The target is a DNA ligase LigA-related protein from Heyndrickxia sporothermodurans, possibly a single domain of it.

Target sequence: MKSPDEIKTLIKRRRRQLTVHSFGYYRLNDNIIDDHTFDKWSNELVQLQQEYPELAKQVELHEYFESFDGSTGFDLPTHLPWVADVWYKLKRYMKEEV

Starting nanobody sequence: EVQLVESGGGLVQPGGSLRLSCAASGFPFRFYGMSWVRQAPGKGLEWVSYIYANGIYTNYADSVKGRFTISRDNSKNTLYLQMNSLRAEDTASYYCARVSSLSGRPNVWGQGTLVTVSS

In silico complex, binder last:
């Protein structure tokens, strides 16, 4: 069984991943990942937040994700300054793996 | 296996009503936005309506606003389309579709149910 800290870490990772990749798609019309991968992560996050609602309240970005139902990443907080920074770091990493 | 199965199509006179159902299985229905899309004989696909996973937001093509209502019952894994004031131009095969949360594109389709509006 995962510990509360492991669950919170996964919720945080999924929230950040969905926000970053929504930035790439909606703001830049670009993709690192495909629809299938994004939808899988979206599904996993919604399940975690429903199963562990009290832990989810303790994780960053909760105010943006408490209404997230898995329908779309369009309204995620892609405007936050760190989001673009992470996106461009991921793009650089993907190019360097060639 | 991920499946969407539509039902409720048939022959109806202009001005009549039909209610379409779409039974979903093999995936967590409550986590996905869903659409109805139609294809008139010999024509391309036309988006009809969309509903959020939680059922709160709905949207419609201008051609059906005020006449069609999309809804869902997540406890029954079922999507609905209530069609009122039907017109001949509503004649089409109606498809239920699961929508990606990233692209907004359908990634799972049903086989369709035929609606014929004729005198």
């Amino acid at each position: 069984m995962k510990s509360p800290d492991e669950i919170k870490t996964l919720i945080k990772r999924r929230r950040r991943q969905l926000t970053v990749h929504s930035f790439g798609y909606y703001r830049l019309n670009d993709n690192i990942i495909d629809d299938h991968t994004f939808d899988k992560w979206s599904n996993e996050l919604v399940q975690l937040q429903q199963e562990y609602p009290e832990l989810a309240k303790q994780v960053e970005l909760h105010e943006y994700f408490e209404s997230f139902d898995g329908s779309t990443g369009f309204d995620l907080p892609t405007h936050l300054p760190w989001v673009a920074d992470v996106w461009y770091k991921l793009k650089r990493y993907m190019k360097e793996e060639v | 296996e991920v499946q969407l199965v539509e039902s409720g199509g048939g022959l109806v006179q202009p001005g009549g009503s039909l209610r379409l159902s779409c039974a979903a299985s093999g995936f967590p229905f409550r986590f996905y936005g869903m659409s109805w899309v139609r294809q008139a004989p010999g024509k391309g696909l036309e988006w009809v309506s969309y509903i959020y996973a939680n059922g709160i937001y709905t949207n419609y093509a201008d051609s059906v606003k005020g006449r069609f209502t999309i809804s869902r019952d997540n406890s029954k894994n079922t999507l609905y389309l209530q069609m009122n004031s039907l017109r001949a131009e509503d004649t089409a095969s109606y498809y239920c579709a699961r929508v990606s949360s990233l692209s907004g594109r359908p990634n799972v389709w049903g086989q369709g149910t035929l609606v014929t509006v004729s005198s």

Every structure and effect described here is computed, and no binding was measured.

The first candidate combines Tyr52→Lys in the binder's CDR2 with Gly104→Asp in CDR3 (residues are numbered sequentially along each chain, not by an antibody scheme). Tyr52 rests against target Ser71 and Thr72, while Gly104 has no lasting contact. Predicted affinity decreases sharply, and the starting sequence remains the working design. The complex cannot be modelled with confidence, and the effects of the two swaps cannot be separated here.

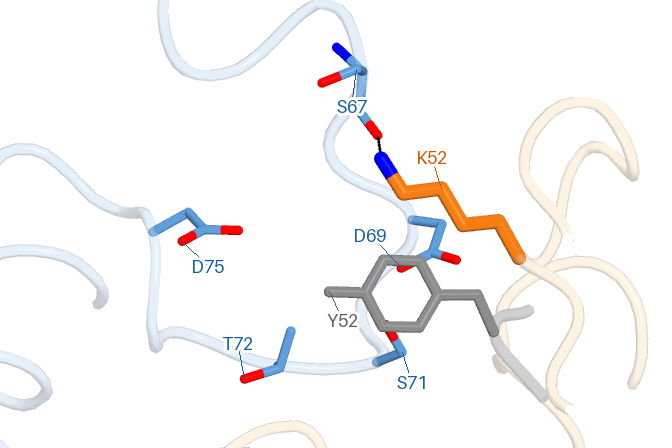
Tyr52→Lys near target Asp69, Ser71, Thr72 and Asp75, with the old side chain in gray, the new one in orange and target residues in blue. The close-ups each come from a single predicted structure, whose polar contacts are dashed; the text follows the consensus of the predictions, so the two can differ.

Ser101→Ala removes a hydroxyl from CDR3. The serine lies against target Phe38 and Thr72, hydrogen-bonds to Asp39 through its side chain, and bonds through its backbone to Tyr26, Asp39 and Gly73. Computed binding goes up, and Ala101 enters the working design. Alanine gives up only the side-chain bond, and the backbone of binder Ser103 gains a hydrogen bond to target Tyr25. A small nonpolar group probably suits the space beside Phe38 better than a hydroxyl, which is costly to strip of water.

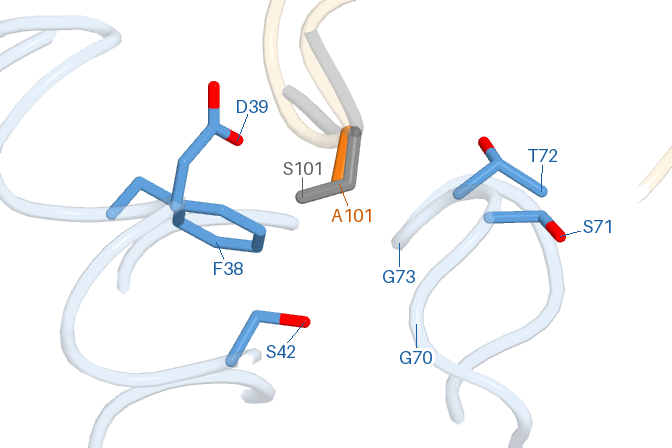
Ser101→Ala among target Phe38, Asp39, Thr72 and Gly73.

Gly104→Asp is next tested alone, adding a charged side chain at a CDR3 position with no stable hold on the target. The candidate is inferior by the score and is dropped. Asp104 touches target Tyr26 and hydrogen-bonds to it and to Thr72, while binder Ser100 gains a bond to target Asp35. These gains do not explain the result. The loop may need glycine's flexibility, or an extra negative charge may be unwelcome on this aspartate-rich surface.

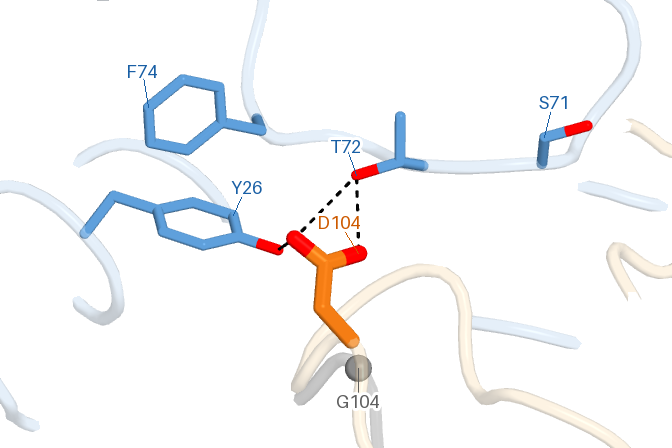
Gly104→Asp beside target Tyr26, Ser71, Thr72 and Phe74.

Another candidate pairs Ala101→Lys with Ser103→Thr in CDR3. Ala101 sits against target Phe38 and Thr72, held by backbone hydrogen bonds. Ser103 contacts target Tyr25, bonds to it through the backbone, and also bonds to Asp35. Computed binding goes down steeply, so neither swap is kept. Lys101 reaches target Ser42, Asn43, Gly70 and Ser71 but loses Thr72 and the backbone bonds to Tyr26 and Asp39. Thr103 retains only its packing against Tyr25, and binder Ser100 shifts its hydrogen bond from target Asp39 to Asp35. The loop appears to be displaced, though either swap could be responsible.

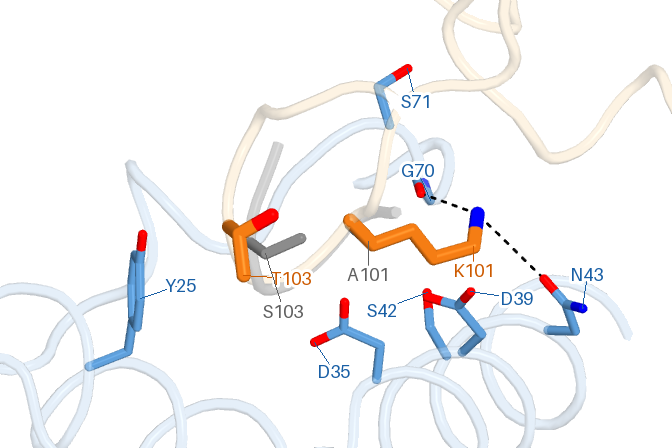
Ala101→Lys and Ser103→Thr with target Tyr25, Asp35, Asp39, Ser42, Asn43 and Gly70.

Gly33→Ala in CDR1 comes together with Ile56→Lys in CDR2. Gly33 only grazes target Ser71, and Ile56 makes no consistent contact. This candidate is superior by the score and becomes the working design, which now carries Ala33, Lys56 and Ala101. The new methyl group at position 33 settles against Ser71, whereas Lys56 forms no steady contact. Alanine may fill a small gap, and lysine may offer longer-range attraction to the acidic surface, but neither is tested alone.

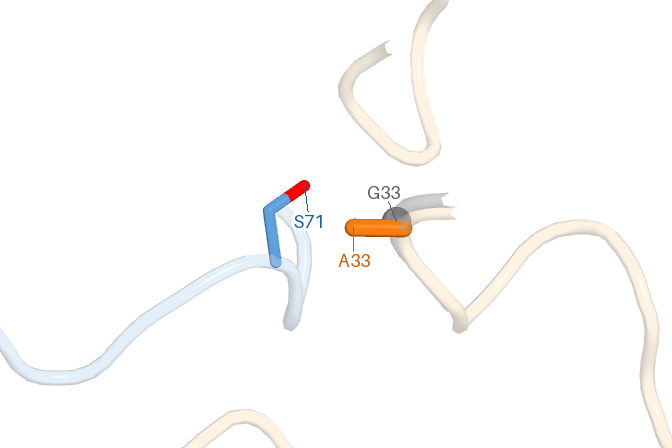
Gly33→Ala next to target Ser71.

Tyr52→Lys returns as a single swap, replacing the CDR2 ring that spans target Ser71 and Thr72. Predicted affinity decreases, and the tyrosine stays. Lys52 still touches Ser71 but loses Thr72, and it forms no salt bridge with the nearby target aspartates. A narrow, flexible chain probably covers this target loop less well than a flat ring.

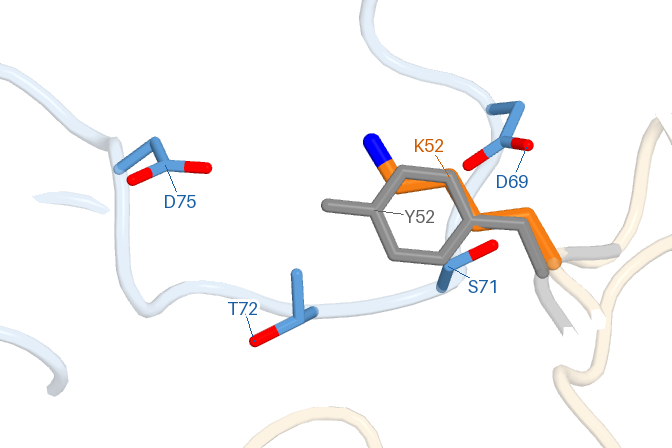
Tyr52→Lys facing target Asp69, Ser71, Thr72 and Asp75.

The following candidate joins Tyr52→Lys to Ser103→Thr, altering the binder's contact with target Ser71 and Thr72 as well as its hydrogen bonds to Tyr25 and Asp35. By the score it is far inferior to the working design and is discarded. Lys52 again misses Thr72, and Thr103 touches Tyr25 without the serine's hydrogen bonds. Binder Leu102 and Asn107 gain contacts with target Asp35, which do not compensate. The fall exceeds that with Lys52 alone, suggesting that threonine carries its own cost, perhaps because its added methyl disturbs the bonding geometry.

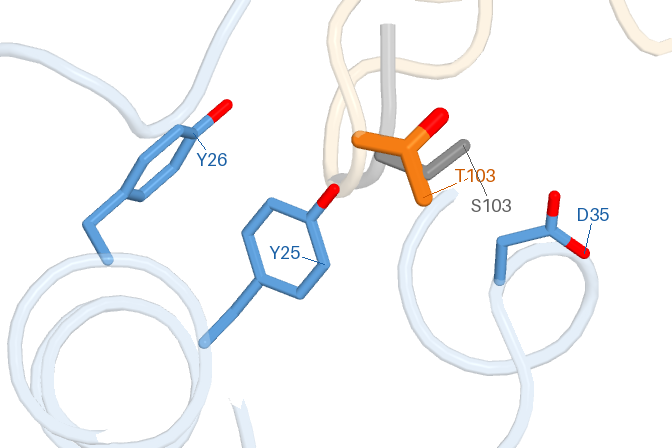
Ser103→Thr beside target Tyr25, Tyr26 and Asp35.

Tyr52→Met puts an uncharged, flexible side chain where the binder's ring meets target Ser71 and Thr72. The result is a large decrease in predicted affinity, and the working design is unchanged. Like lysine, methionine reaches Ser71 but not Thr72. The shared loss suggests that the ring's shape matters and that hydrophobicity alone is insufficient, although the contacts do not show why methionine fares worse than lysine.

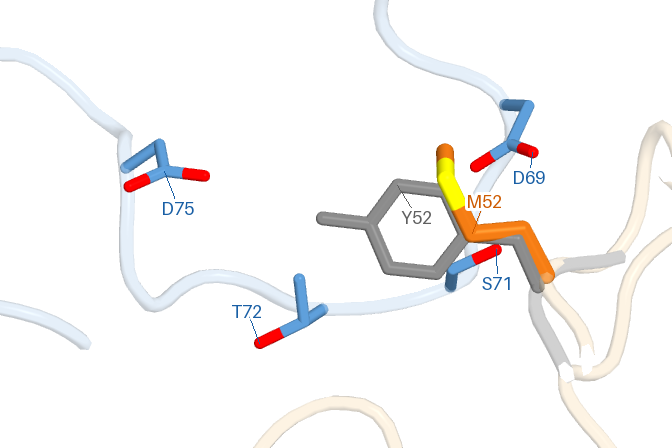
Tyr52→Met near target Asp69, Ser71, Thr72 and Asp75.

Phe31→Trp in CDR1 is combined with Ala53→Ser in CDR2. Phe31 lies along a target helix at Asn43, Val46 and Gln47, while Ala53 touches target Asp69 and makes a backbone hydrogen bond to Ser71. Computed binding goes down by a wide margin, and both swaps are set aside. No reliable arrangement of the complex emerges. The larger ring may crowd the helix, or the hydroxyl may fit poorly beside Asp69, but the cause is unresolved.

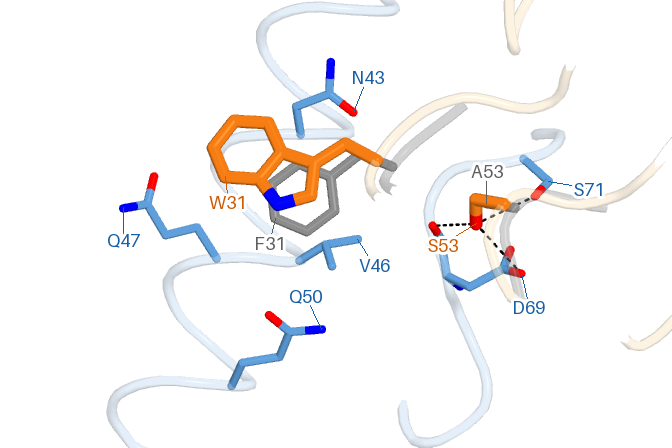
Phe31→Trp and Ala53→Ser with target Asn43, Val46, Gln47, Asp69 and Ser71.

Gly104→Asp is retested in the working design that includes Ala33 and Lys56, where this CDR3 glycine still lacks a steady target contact. Once more predicted affinity decreases, and glycine is retained. The aspartate again hydrogen-bonds to target Tyr26 and Thr72. Its decline in both backgrounds suggests that these bonds do not repay the cost of confining a charge or restricting the loop.

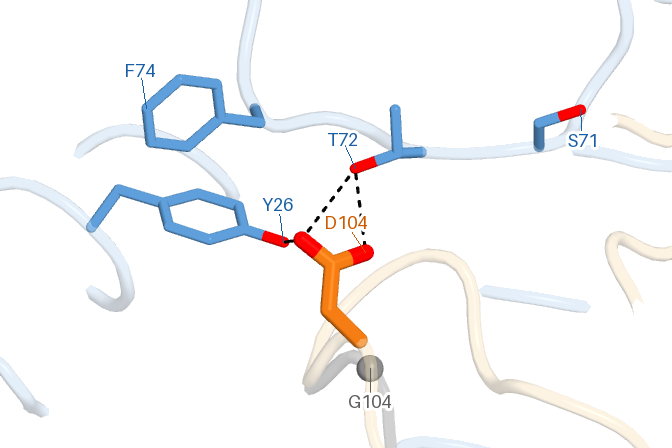
Gly104→Asp with target Tyr26, Ser71, Thr72 and Phe74.

Leu102→Ile moves the branch point of a CDR3 side chain that nestles against target Tyr25 and Phe38, with its backbone hydrogen-bonded to Tyr26. The score rates the candidate inferior, so leucine stays. Ile102 keeps these contacts and also packs against target Ser22, Tyr26 and Asp35, but binder Ala101 loses touch with target Thr72. Branching close to the backbone may nudge the loop out of position, so that wider contact does not mean a better fit.

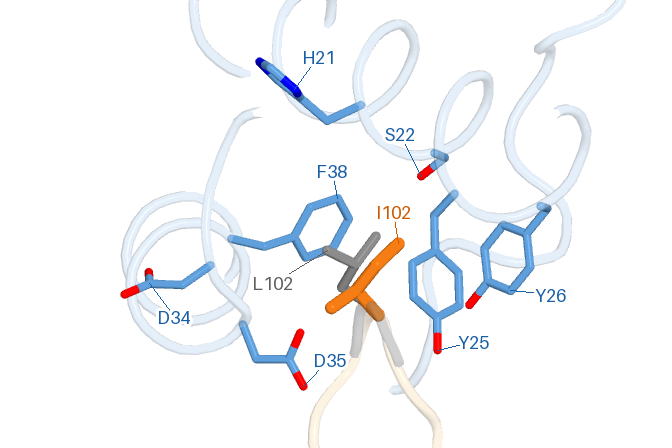
Leu102→Ile among target Ser22, Tyr25, Tyr26, Asp35 and Phe38.

Ser100→Gly deletes a CDR3 side chain that contacts target Asp35 and hydrogen-bonds to Asp39. Computed binding goes down markedly, and the swap is not adopted. Glycine merely brushes target Asp39 and Ser71. The likely costs are the loss of a hydroxyl well placed for an acidic partner and a looser backbone just ahead of binder Ala101 and Leu102.

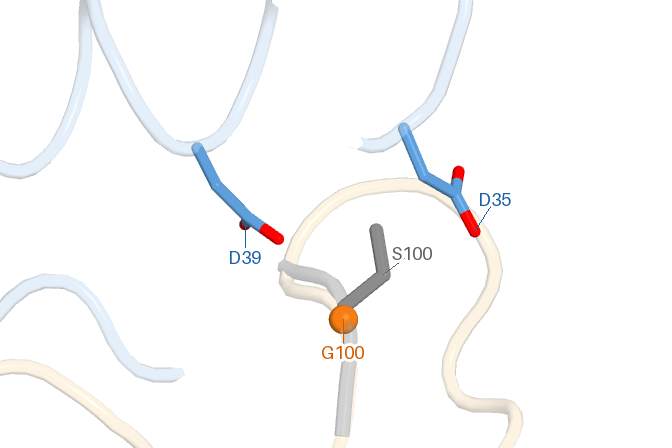
Ser100→Gly beside target Asp35 and Asp39.

Tyr52→Arg in CDR2 is paired with Ala101→Gln in CDR3. Both original residues touch target Thr72, with Tyr52 also covering Ser71 and Ala101 meeting Phe38 and bonding through its backbone to Asp39 and Gly73. The pair is greatly inferior by the score and is not carried forward. The binder's placement is too uncertain to assign contacts. Loss of the ring and crowding at position 101 would each agree with earlier candidates, but their shares are unknown.

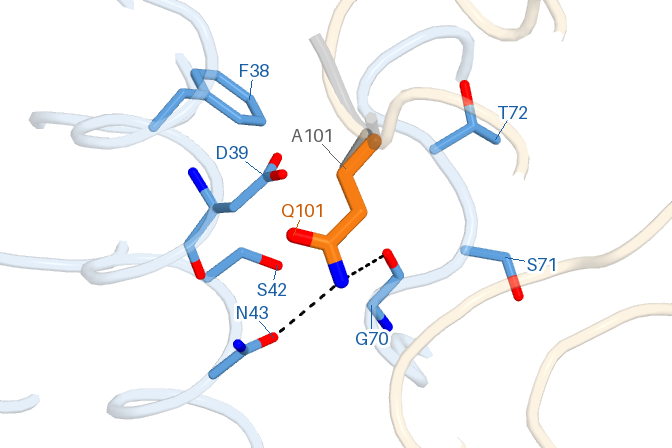
Ala101→Gln near target Phe38, Asp39, Ser42, Asn43 and Thr72.

A further candidate carries Tyr32→Ala in CDR1 and Ala53→Glu in CDR2. Tyr32 leans on target Asp39 and Asn43 and hydrogen-bonds to the latter, while Ala53 adjoins target Asp69 and bonds through its backbone to Ser71. Predicted affinity decreases greatly, leaving the working design as it is. The model finds no dependable binding position. Removing the ring could leave a gap along the helix, and glutamate could be repelled by Asp69, but neither effect is isolated.

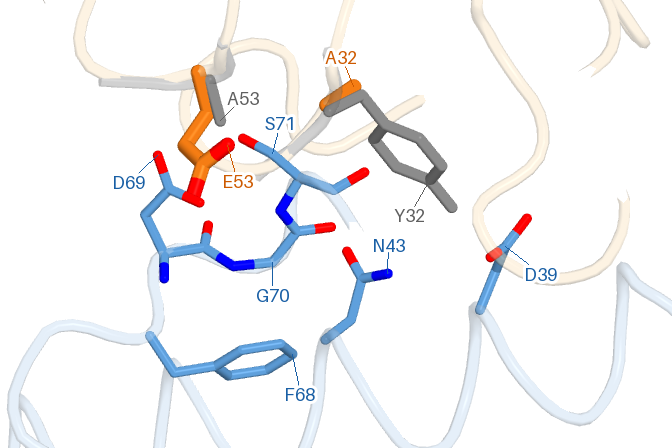
Tyr32→Ala and Ala53→Glu, laid onto the earlier design's pose, with target Asp39, Asn43, Asp69 and Ser71.

Asn54→Tyr replaces a CDR2 residue that rests against target Asp69 and hydrogen-bonds to it through both side chain and backbone. Computed binding goes down heavily, and asparagine is kept. This single swap is enough to leave the modelled complex uncertain. The compact amide probably supplies a hydrogen-bond donor at a distance that a bulky ring cannot match.

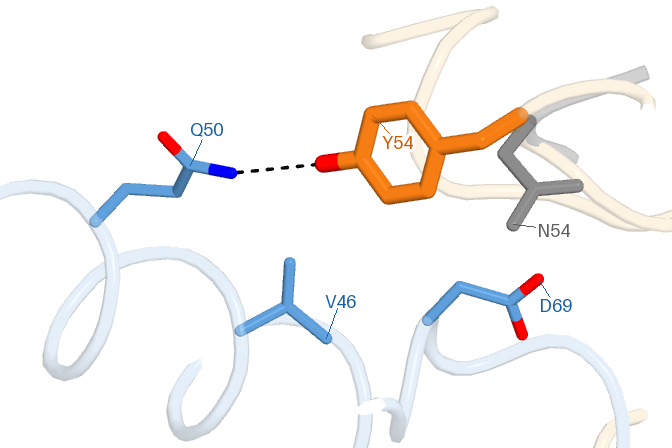
Asn54→Tyr near target Val46, Gln50 and Asp69.

Leu102→Asn introduces a polar side chain of similar size where CDR3 meets the rings of target Tyr25 and Phe38. This candidate is inferior by the score and is passed over. Asn102 retains Phe38 and the backbone bond to Tyr26, but turns from Tyr25 to touch and hydrogen-bond with target Asp35. The new polar contact apparently does not replace leucine's hydrophobic fit against the aromatic rings.

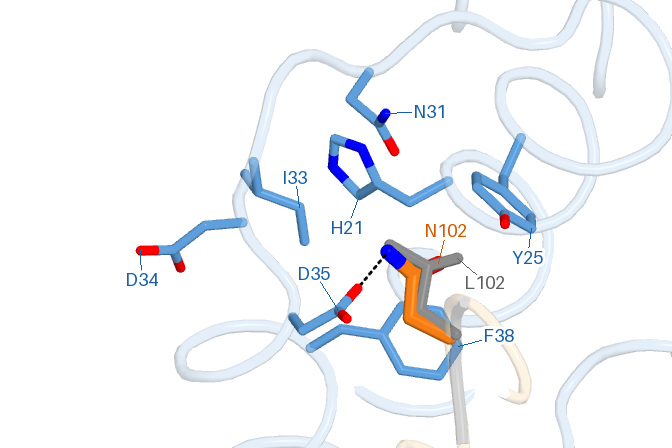
Leu102→Asn among target Tyr25, Asp34, Asp35 and Phe38.

Leu102→Glu places a negative charge at the same CDR3 position, where leucine contacts target Tyr25 and Phe38 and bonds through its backbone to Tyr26. The decrease in predicted affinity is large, and Leu102 remains. No trustworthy pose is obtained. A carboxylate is likely a poor match for an aromatic pocket bordered by target Asp34 and Asp35, which would explain why it fares worse than either neutral replacement.

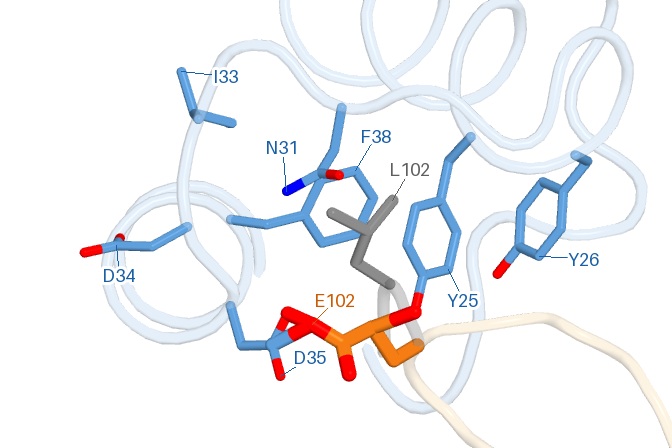
Leu102→Glu with target Tyr25, Tyr26, Asp34, Asp35 and Phe38.

The best design overall carries Gly33→Ala, Ile56→Lys and Ser101→Ala. It is far superior to the starting nanobody by the score, and its interface is predicted with confidence.

Final nanobody sequence: EVQLVESGGGLVQPGGSLRLSCAASGFPFRFYAMSWVRQAPGKGLEWVSYIYANGKYTNYADSVKGRFTISRDNSKNTLYLQMNSLRAEDTASYYCARVSALSGRPNVWGQGTLVTVSS

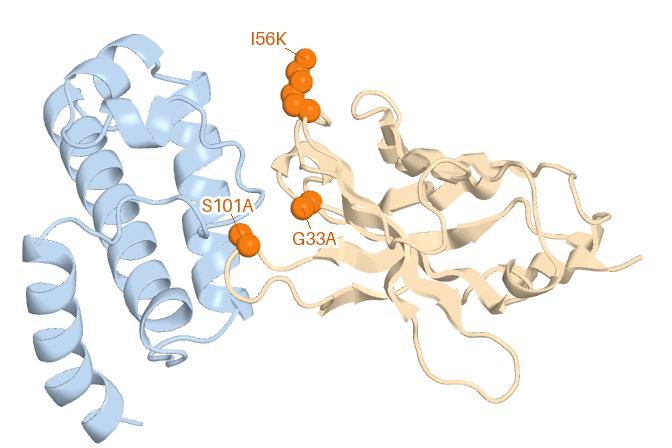
The whole final complex, with the target in pale blue, the binder in pale orange and the side chains that differ from the start as orange spheres.

Against this target, the predictions favor a closely fitted CDR3. Binder Ser100 and Ser103 supply small hydroxyls for target Asp39 and Asp35, Ala101 provides a small nonpolar group beside Phe38 and Thr72, and Leu102 fits against Tyr25 and Phe38. Backbone hydrogen bonds secure this stretch, and glycine is preferred to aspartate at binder position 104.

In CDR2, the predictions favor the Tyr52 ring over target Ser71 and Thr72 and the Asn54 amide at target Asp69. Binder Phe31 and Tyr32 provide aromatic cover for the helix around target Asn43, and Ala53 fits beside target Asp69, although all three were changed only in pairs. Binder Ala33 and Lys56 are likewise supported only together.

The modelled results argue against acidic side chains at binder positions 102 and 104, flexible chains in place of Tyr52, a bulky ring at 54 and removal of the Ser100 side chain. With less certainty, they also disfavor long side chains at 101 and threonine at 103. Preserving the existing fit tends to serve predicted affinity better than adding contacts.